# Substitutions in a nanobody designed against a plasmid pRiA4b Orf3-like protein

The target is a plasmid pRiA4b Orf3-like domain-containing protein from Alphaproteobacteria.

Target sequence: MTADALVILRIELLHTEPLVWRRVAVRGTTSLAALHKIIQAAMGWLDYHLWEFEVEGATYGLPDPDGMDWGRTIKRASTIKLQKLLDAGVETFGYVYDMGDNWEHQIIIERVEAAQPDQPYPQFLGGERRCPPEDCGGVPGYYDFLDDIAEPDKGRGSKKKKEALDWYGGPYDPDDIDEEQIRITLKRIANASRMKKAVNP

Starting nanobody, numbered sequentially along the chain: EVKLVESGGGLVQPGGSLRLSCAASGFNFRYFTMGWYRQTPGKQRDLVADIIGIMFIAYGDSVKGRFTISRDNTKNTVYLQMNSLKPEDTAVYYCAAEHPFHGDTKYWGQGTQVTVSS

Co-folded model of the target and the binder:
């Protein structure tokens, strides 16, 4: 199952309770750079910050052009595909988004199937809990935000609630992942991947 | 108060270029989906392009390869670079802002006219 593999991934945002998680189907030909975009879309991140994968002790991301990354070797994420991880027997690997807010994810390879010929990938398969707001200050800021929006609309604490929602820019329901928007965003990735392949055969 | 102010419209010959700008205020700009729509008389507003964050861009089929959307979060401004303009691109172009994952409200600018004629 080395070509045309379909990989079912579970993405878990660590240190969240209830757990924020997603499940997606991707092709084995997906690079780690492409997987970054898929995770961003499935979670609801906006790709404003640096990111890294950790796979069996190796770090993949966007290396500093001068080759100096604080004494660490960062391999280019576009040079490795999920199929190589499958061939090596990798079952889980790490992904960190935003080195300041430190959003740690665990990626679990749940199963491998044959890809269907005319199916678009990536595909969204399910999830729970809304992504924390971008730039909310990591896990501590996320829980502060949740506390603020849980206040009553009137009385003590209503000003903090209004300020938090105004900062966010609208309503926030921690149990509504907006699955339709996730599917739309993933479809944009599927279409862009098809365009890149046609131009660079 | 949410404000979206378009600029850069005008009259241009076929094959020409225009750059539209939309200056935004009154909301957390970097979190919102920003977009451009266009409308000809008697028709609904059609999506020209929109952008979520930095990388989630979509274009209408008729403008792919000719138009480029971009945003500058330090200036709270979204742009539409329109190249190789055709008479069928003639329309009123509207800036729009919308929360990307859950929002009941879509905000619109007043529109700017683009006319492509020889």
């Amino acid at each position: 199952m080395t070509a045309d593999a379909l990989v079912i991934l579970r993405i878990e945002l660590l240190h969240t309770e209830p757990l924020v998680w997603r499940r997606v189907a991707v092709r084995g030909t997906t690079s780690l750079a492409a997987l970054h975009k898929i995770i961003q879309a499935a979670m609801g991140w906006l790709d404003y910050h640096l990111w890294e994968f950790e796979v069996e002790g190796a770090t993949y991301g966007l290396p500093d052009p001068d080759g100096m990354d604080w004494g660490r070797t960062i391999k280019r994420a576009s040079t490795i595909k999920l199929q190589k991880l499958l061939d090596a027997g990798v079952e889980t690997f790490g992904y960190v988004y935003d080195m300041g807010d430190n959003w740690e994810h665990q990626i679990i390879i749940e199963r491998v199937e044959a890809a269907q010929p005319d199916q678009p990938y990536p595909q969204f398969l399910g999830g729970e809990r809304r992504c924390p707001p971008e730039d909310c200050g990591g896990v501590p800021g996320y829980y502060d935000f949740l506390d603020d929006i849980a206040e009553p609309d009137k009385g003590r604490g209503s000003k903090k609630k209004k300020e938090a929602l105004d900062w966010y820019g609208g309503p926030y329901d921690p149990d509504d992942i907006d699955e339709e928007q996730i599917r739309i965003t993933l479809k944009r990735i599927a279409n862009a991947s098809r365009m890149k392949k046609a131009v660079n055969p | 108060e949410v404000k979206l102010v378009e600029s850069g419209g005008g009259l241009v010959q076929p094959g020409g270029s225009l750059r539209l700008s939309c200056a935004a205020s009154g909301f957390n700009f970097r979190y919102f989906t920003m977009g451009w729509y266009r409308q000809t008389p008697g028709k609904q507003r059609d999506l020209v392009a929109d952008i979520i964050g930095i990388m989630f861009i979509a274009y209408g089929d008729s403008v792919k390869g000719r138009f480029t959307i971009s945003r500058d979060n330090t200036k709270n401004t979204v742009y539409l670079q329109m190249n190789s303009l055709k008479p069928e691109d003639t329309a009123v172009y509207y800036c729009a802002a919308e929360h990307p994952f859950h929002g009941d409200t879509k905000y619109w600018g007043q529109g700017t006219q683009v006319t492509v004629s020889s």

Each effect described here rests on a computational assessment of a predicted interface, so neither structures nor outcomes are measured.

## Round 1: p.Arg30Ile

Binder Arg30, in CDR1, forms a salt bridge with target Asp135 and meets target Tyr48 through packing and a backbone hydrogen bond. Isoleucine performs about equally in silico. It keeps the Tyr48 interactions and loses the salt bridge, suggesting that the charge is dispensable. The starting design remains the template, the best design so far, on which the next variant is built.

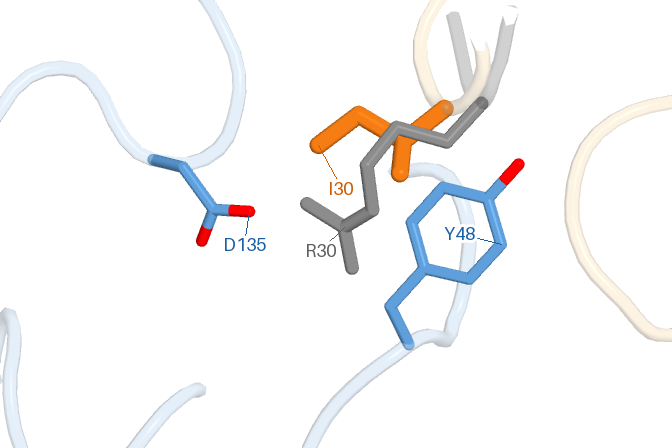
The p.Arg30Ile site, with the old side chain in gray, the new one in orange, and target Tyr48 and Asp135 in blue. Dashes in these pictures mark polar contacts in a single prediction; the description keeps to bonds found in a majority of the models.

## Round 2: p.Asp50Gln/p.Ala58Tyr

Both CDR2 residues contact target Arg188, Asp50 through a salt bridge and Ala58 through packing. The pair is computed to be strongly unfavorable and is dropped. No reliable pose emerges. Loss of the charge or crowding by tyrosine could be responsible, but the effects cannot be separated.

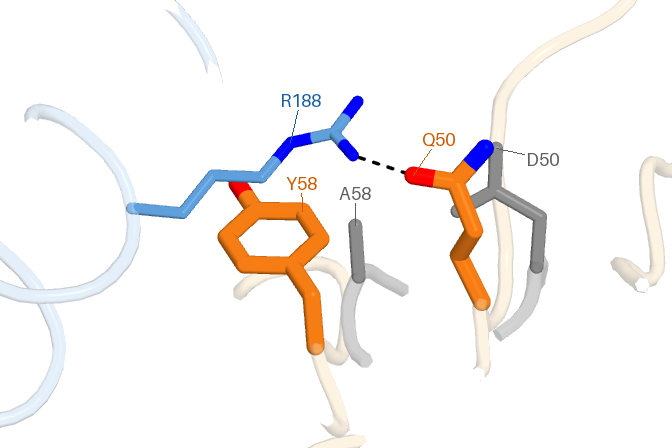
The p.Asp50Gln/p.Ala58Tyr substitutions beside target Arg188.

## Round 3: p.His99Leu

In CDR3, His99 rests against target loop residues Tyr168 and Gly169. Predicted binding hardly changes with leucine, and the template stands. Leu99 touches target Tyr168 and Gly170 while other contacts shift, so nonpolar packing appears sufficient here.

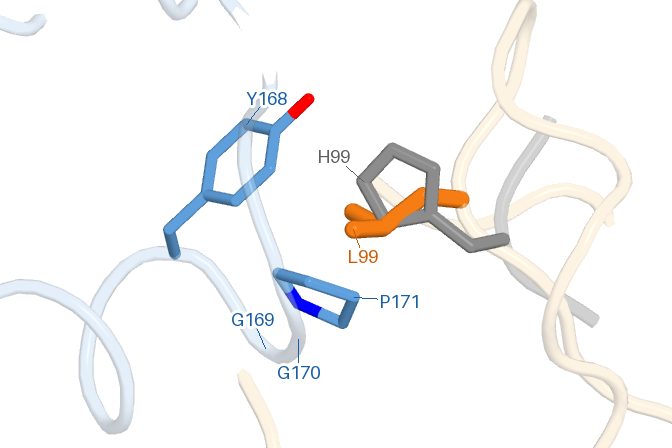
Close-up of p.His99Leu with target residues Tyr168 to Pro171.

## Round 4: p.Ile52Ser

Ile52 of CDR2 lies against Arg188 on a target helix. The serine variant underperforms by a wide margin in silico and is discarded. Its placement is uncertain, but so short a side chain may leave a gap beside the helix.

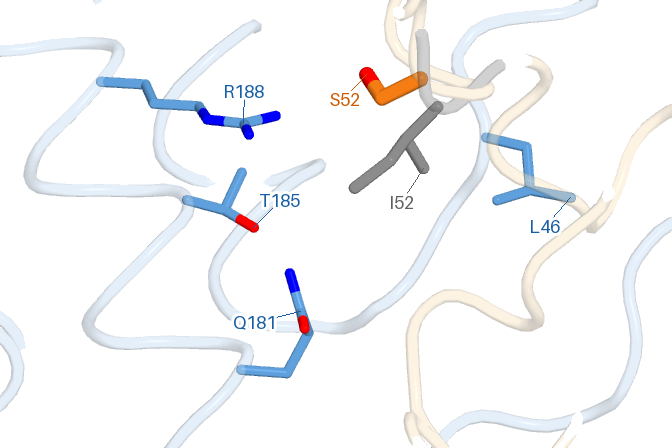
The p.Ile52Ser site with target Leu46, Gln181, Thr185 and Arg188.

## Round 5: p.Gly53Phe

Gly53, also in CDR2, only grazes target Leu46 and Tyr48. Phenylalanine is predicted to diminish binding, so glycine stays. The complex cannot be modelled confidently; the ring may lack room, or the loop may need glycine's backbone freedom.

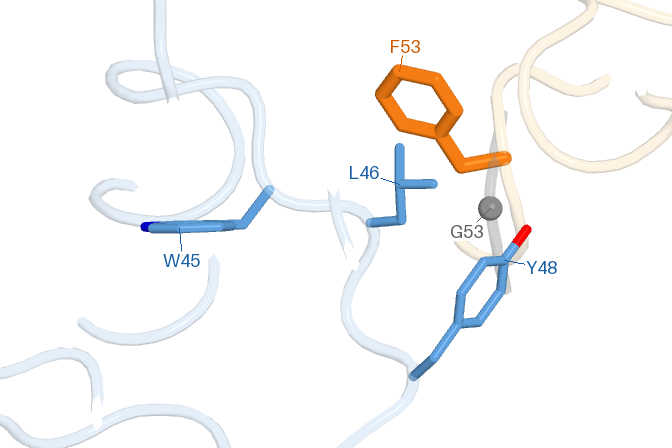
Target Trp45, Leu46 and Tyr48 around p.Gly53Phe.

## Round 6: p.Ile54Ala

The CDR2 residue Ile54 sits against target loop residues Asp47 and Tyr48. The alanine variant outperforms the template in silico and replaces it. Ala54 preserves that packing and adds a backbone-to-backbone hydrogen bond with target Leu46. The smaller side chain probably lets the main chains approach more closely.

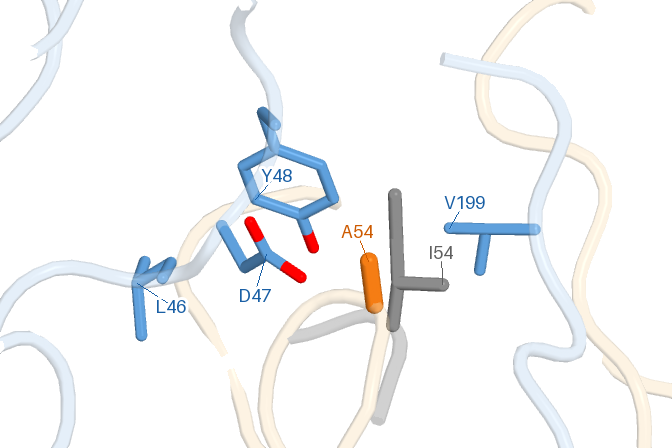
Close-up of p.Ile54Ala with target Leu46, Asp47, Tyr48 and Val199.

## Round 7: p.Tyr31Thr

Tyr31 in CDR1 nestles among target Leu46, Pro133, Glu134 and Tyr168, and hydrogen-bonds to the Glu134 backbone. Threonine is computed to be unfavorable and is not kept. It still touches Leu46 and bonds to the Tyr168 backbone, which apparently cannot replace the broad packing of an aromatic ring.

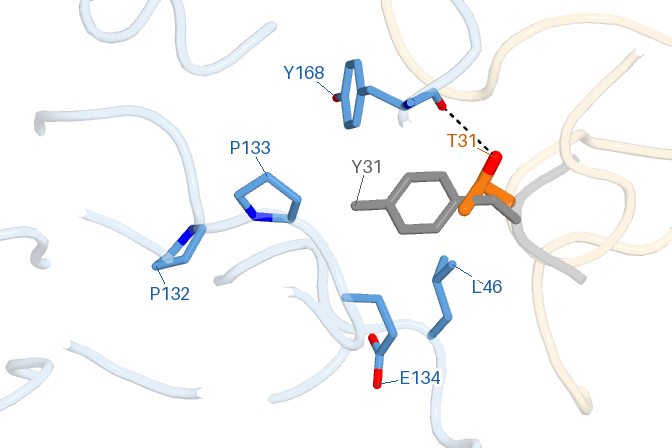
The p.Tyr31Thr site among target Leu46, Pro133, Glu134 and Tyr168.

## Round 8: p.Met55Glu

Met55 of CDR2 contacts target Lys37 and Asp47. Glutamate is roughly neutral for predicted binding, leaving the template unchanged. Glu55 only brushes those residues, which suggests that methionine's packing contributes little.

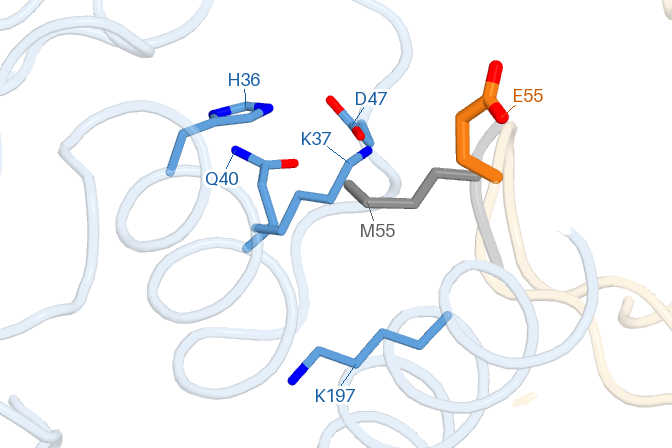
View of p.Met55Glu near target Lys37, Gln40 and Asp47.

## Round 9: p.Phe32Thr/p.Ala54Glu

Phe32 in CDR1 touches target Gly169, while Ala54 in CDR2 lies along target Leu46, Asp47 and Tyr48. Together the substitutions are predicted to diminish binding sharply, and neither is retained. There is no dependable pose to inspect. Glutamate might crowd the backbone contact or be repelled by Asp47, although losing the Phe32 ring could also matter.

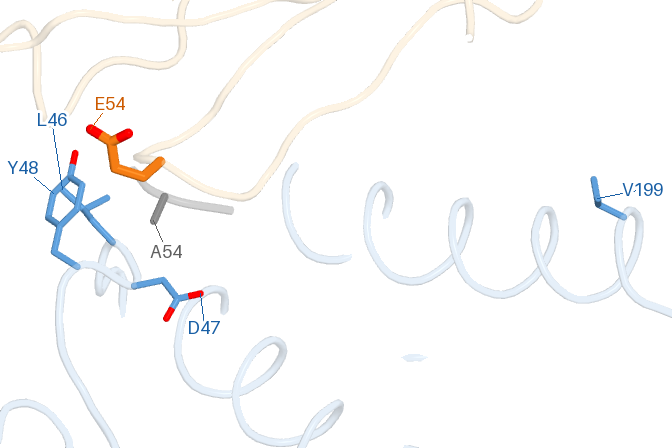
The p.Ala54Glu substitution with target Leu46, Asp47, Tyr48 and Val199.

## Round 10: p.Phe101Ile

From CDR3, Phe101 reaches target Gly44, Asp178 and Gln181. Isoleucine underperforms in silico, so phenylalanine remains. Ile101 contacts target Arg130 and Asp178 but loses Gly44 and Gln181, perhaps because a shorter, branched side chain cannot span the space between loop and helix.

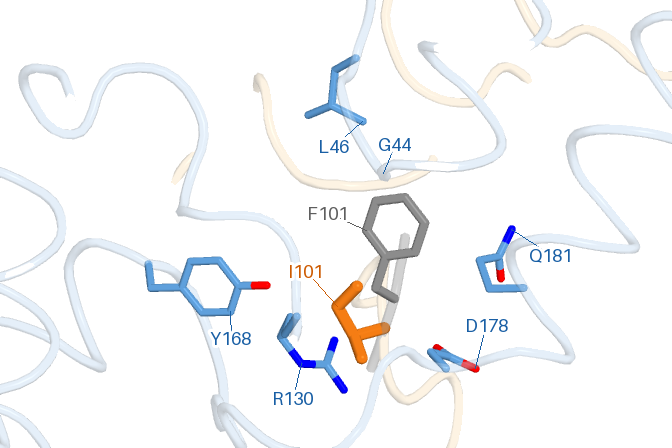
Target Gly44, Arg130, Asp178 and Gln181 around p.Phe101Ile.

## Round 11: p.Asp50Thr

Asp50, the CDR2 salt-bridge partner of target Arg188, now changes alone. The substitution is computed to be unfavorable and is set aside. Thr50 still hydrogen-bonds to Arg188, but a neutral hydroxyl is likely a poorer match for arginine than a carboxylate.

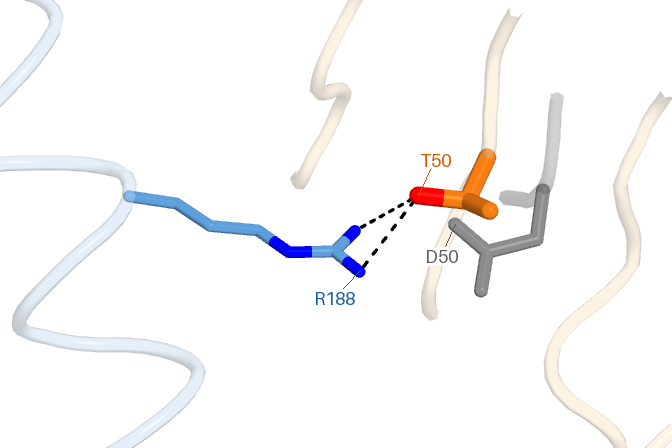
Close-up of p.Asp50Thr and target Arg188.

## Round 12: p.Ile51Phe

Ile51 lies in CDR2 without any persistent target contact. With phenylalanine, the design greatly underperforms in silico and is abandoned. No trustworthy pose results, and contacts do not explain the loss. This position usually faces the nanobody core, where a larger residue could distort CDR2.

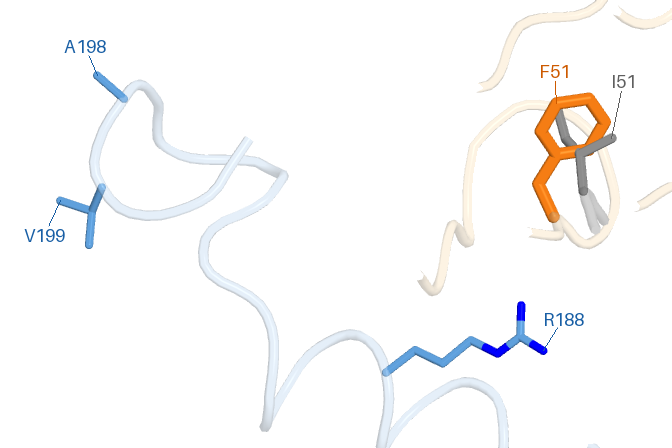
The p.Ile51Phe site with target Arg188, Ala198 and Val199.

## Round 13: p.Tyr31Phe/p.Gly103Arg

Tyr31 of CDR1 contacts target Leu46, Pro133, Glu134 and Tyr168, whereas Gly103 of CDR3 has no stable partner. The pair is predicted to boost binding and enters the template. Phe31 gives up Leu46 and the Glu134 hydrogen bond, keeps the other packing and adds target Trp167. Arg103 forms a salt bridge with target Glu180 and a hydrogen bond with Gln181. Either the altered ring packing or the new polar contacts could underlie the gain.

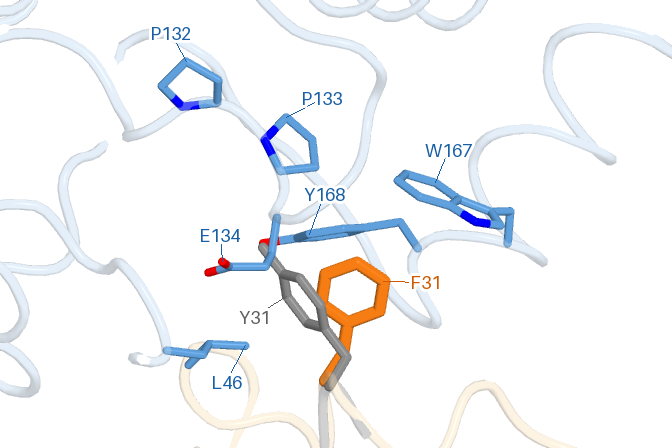
View of p.Tyr31Phe among target Pro133, Glu134, Trp167 and Tyr168.

## Round 14: p.Arg30Phe

In the current template, CDR1 Arg30 lies against target Tyr48 and pairs with target Asp135. Phenylalanine makes little computed difference and is not adopted. It retains the backbone hydrogen bond to Tyr48 and packs against Tyr48, Glu134 and Asp135. As with isoleucine, the salt bridge seems replaceable.

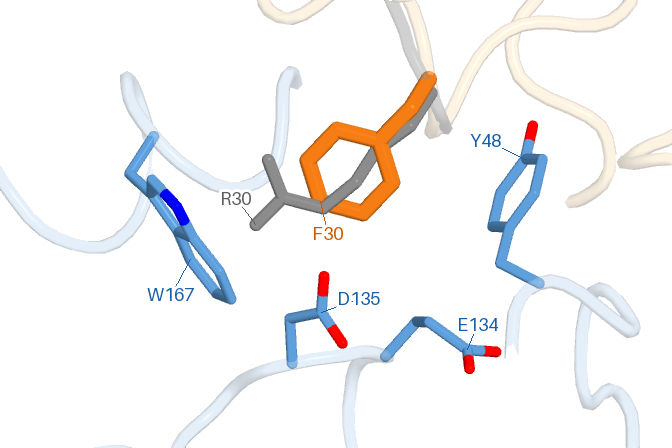
The p.Arg30Phe site beside target Tyr48, Glu134, Asp135 and Trp167.

## Round 15: p.Arg103Thr

Arg103 in CDR3 engages target helix residues Glu180 and Gln181. The threonine variant is about level in silico, and the template keeps arginine. Thr103 makes no lasting target contact, so arginine's polar interactions appear unnecessary for the gain in round 13.

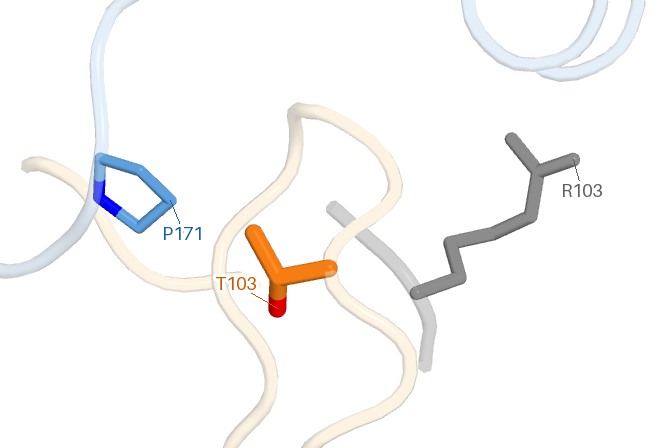
The p.Arg103Thr site near target Pro171, with the old binder superimposed on the new pose.

## Round 16: p.Ile52Gln

Ile52 of CDR2 still leans on target Arg188. Glutamine leaves predicted binding essentially unchanged and is not carried forward. It hydrogen-bonds to target Gln181, Thr185 and Arg188, while binder Phe56 loses its backbone bond to Arg188. Taken with the serine result, this suggests that size matters more here than polarity.

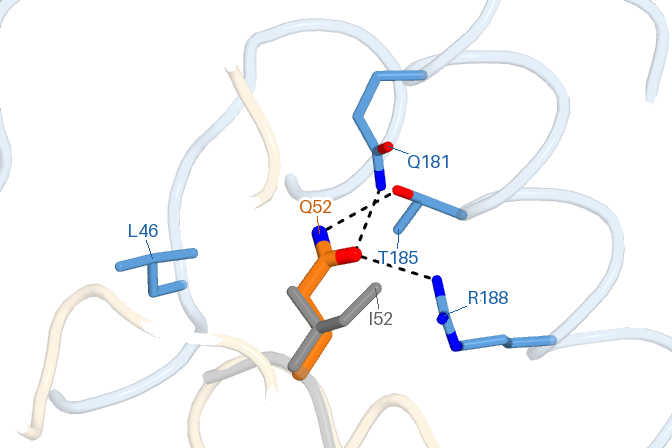
Target Leu46, Gln181, Thr185 and Arg188 around p.Ile52Gln.

## Round 17: p.Pro100Thr

Pro100 in CDR3 makes only glancing contact with target Asp178 and Gln181. Threonine is predicted to boost binding substantially and is kept. Thr100 packs against Gln181, and binder Phe101 gains target Leu46 while leaving Asp178; binder Phe32 also parts from target Gly169. Removing proline's backbone constraint may let CDR3 settle into a better fit.

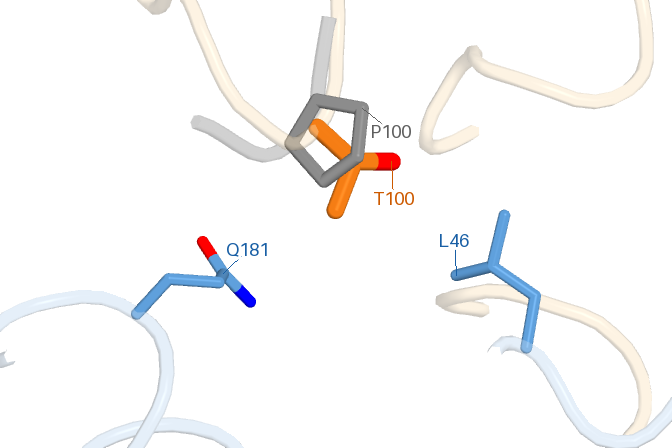
Close-up of p.Pro100Thr with target Leu46 and Gln181.

## Combined design: p.Tyr31Phe/p.Ile54Ala/p.Pro100Thr/p.Gly103Arg

The best design carries the substitutions from rounds 6, 13 and 17. It far outperforms the starting nanobody in silico, and its interface is confidently predicted.

Final sequence: EVKLVESGGGLVQPGGSLRLSCAASGFNFRFFTMGWYRQTPGKQRDLVADIIGAMFIAYGDSVKGRFTISRDNTKNTVYLQMNSLKPEDTAVYYCAAEHTFHRDTKYWGQGTQVTVSS

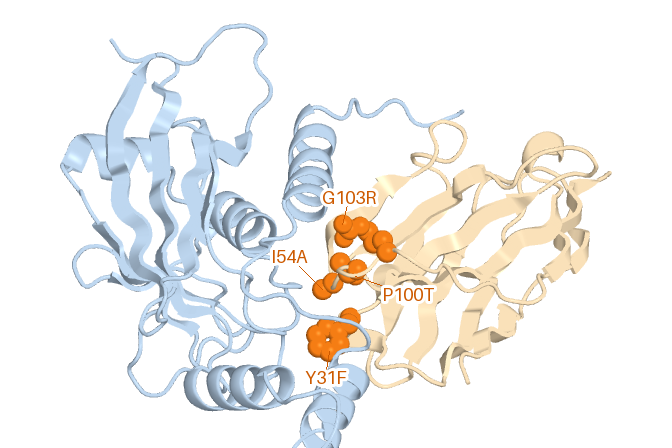
The whole final complex, with the target in pale blue, the binder in pale orange and side chains that differ from the start as orange spheres.

## What the predictions favor against this target

In CDR2, the predictions favor meeting target Arg188 with an acidic Asp50 and a medium-sized residue, isoleucine or glutamine, at position 52. Binder Phe56, never varied, covers target Gln40, Ala41, Thr185 and Ile189. The small binder residues Gly53 and Ala54 suit the target loop from Leu46 to Tyr48.

In CDR1 and CDR3, aromatic rings are preferred at position 31, against target Pro133, Glu134, Trp167 and Tyr168, and at position 101, against target Gly44, Leu46 and Gln181. Threonine is strongly favored over proline at position 100. Binder positions 30, 55, 99 and 103 tolerate the alternatives tried, even where a salt bridge disappears.

The predictions argue against bulky rings at binder positions 51 and 53, a very short side chain at 52, loss of the charge at 50, and removal of the ring at 31 or 101. The pairs p.Asp50Gln/p.Ala58Tyr and p.Phe32Thr/p.Ala54Glu are also best avoided, although the share of each substitution is unresolved.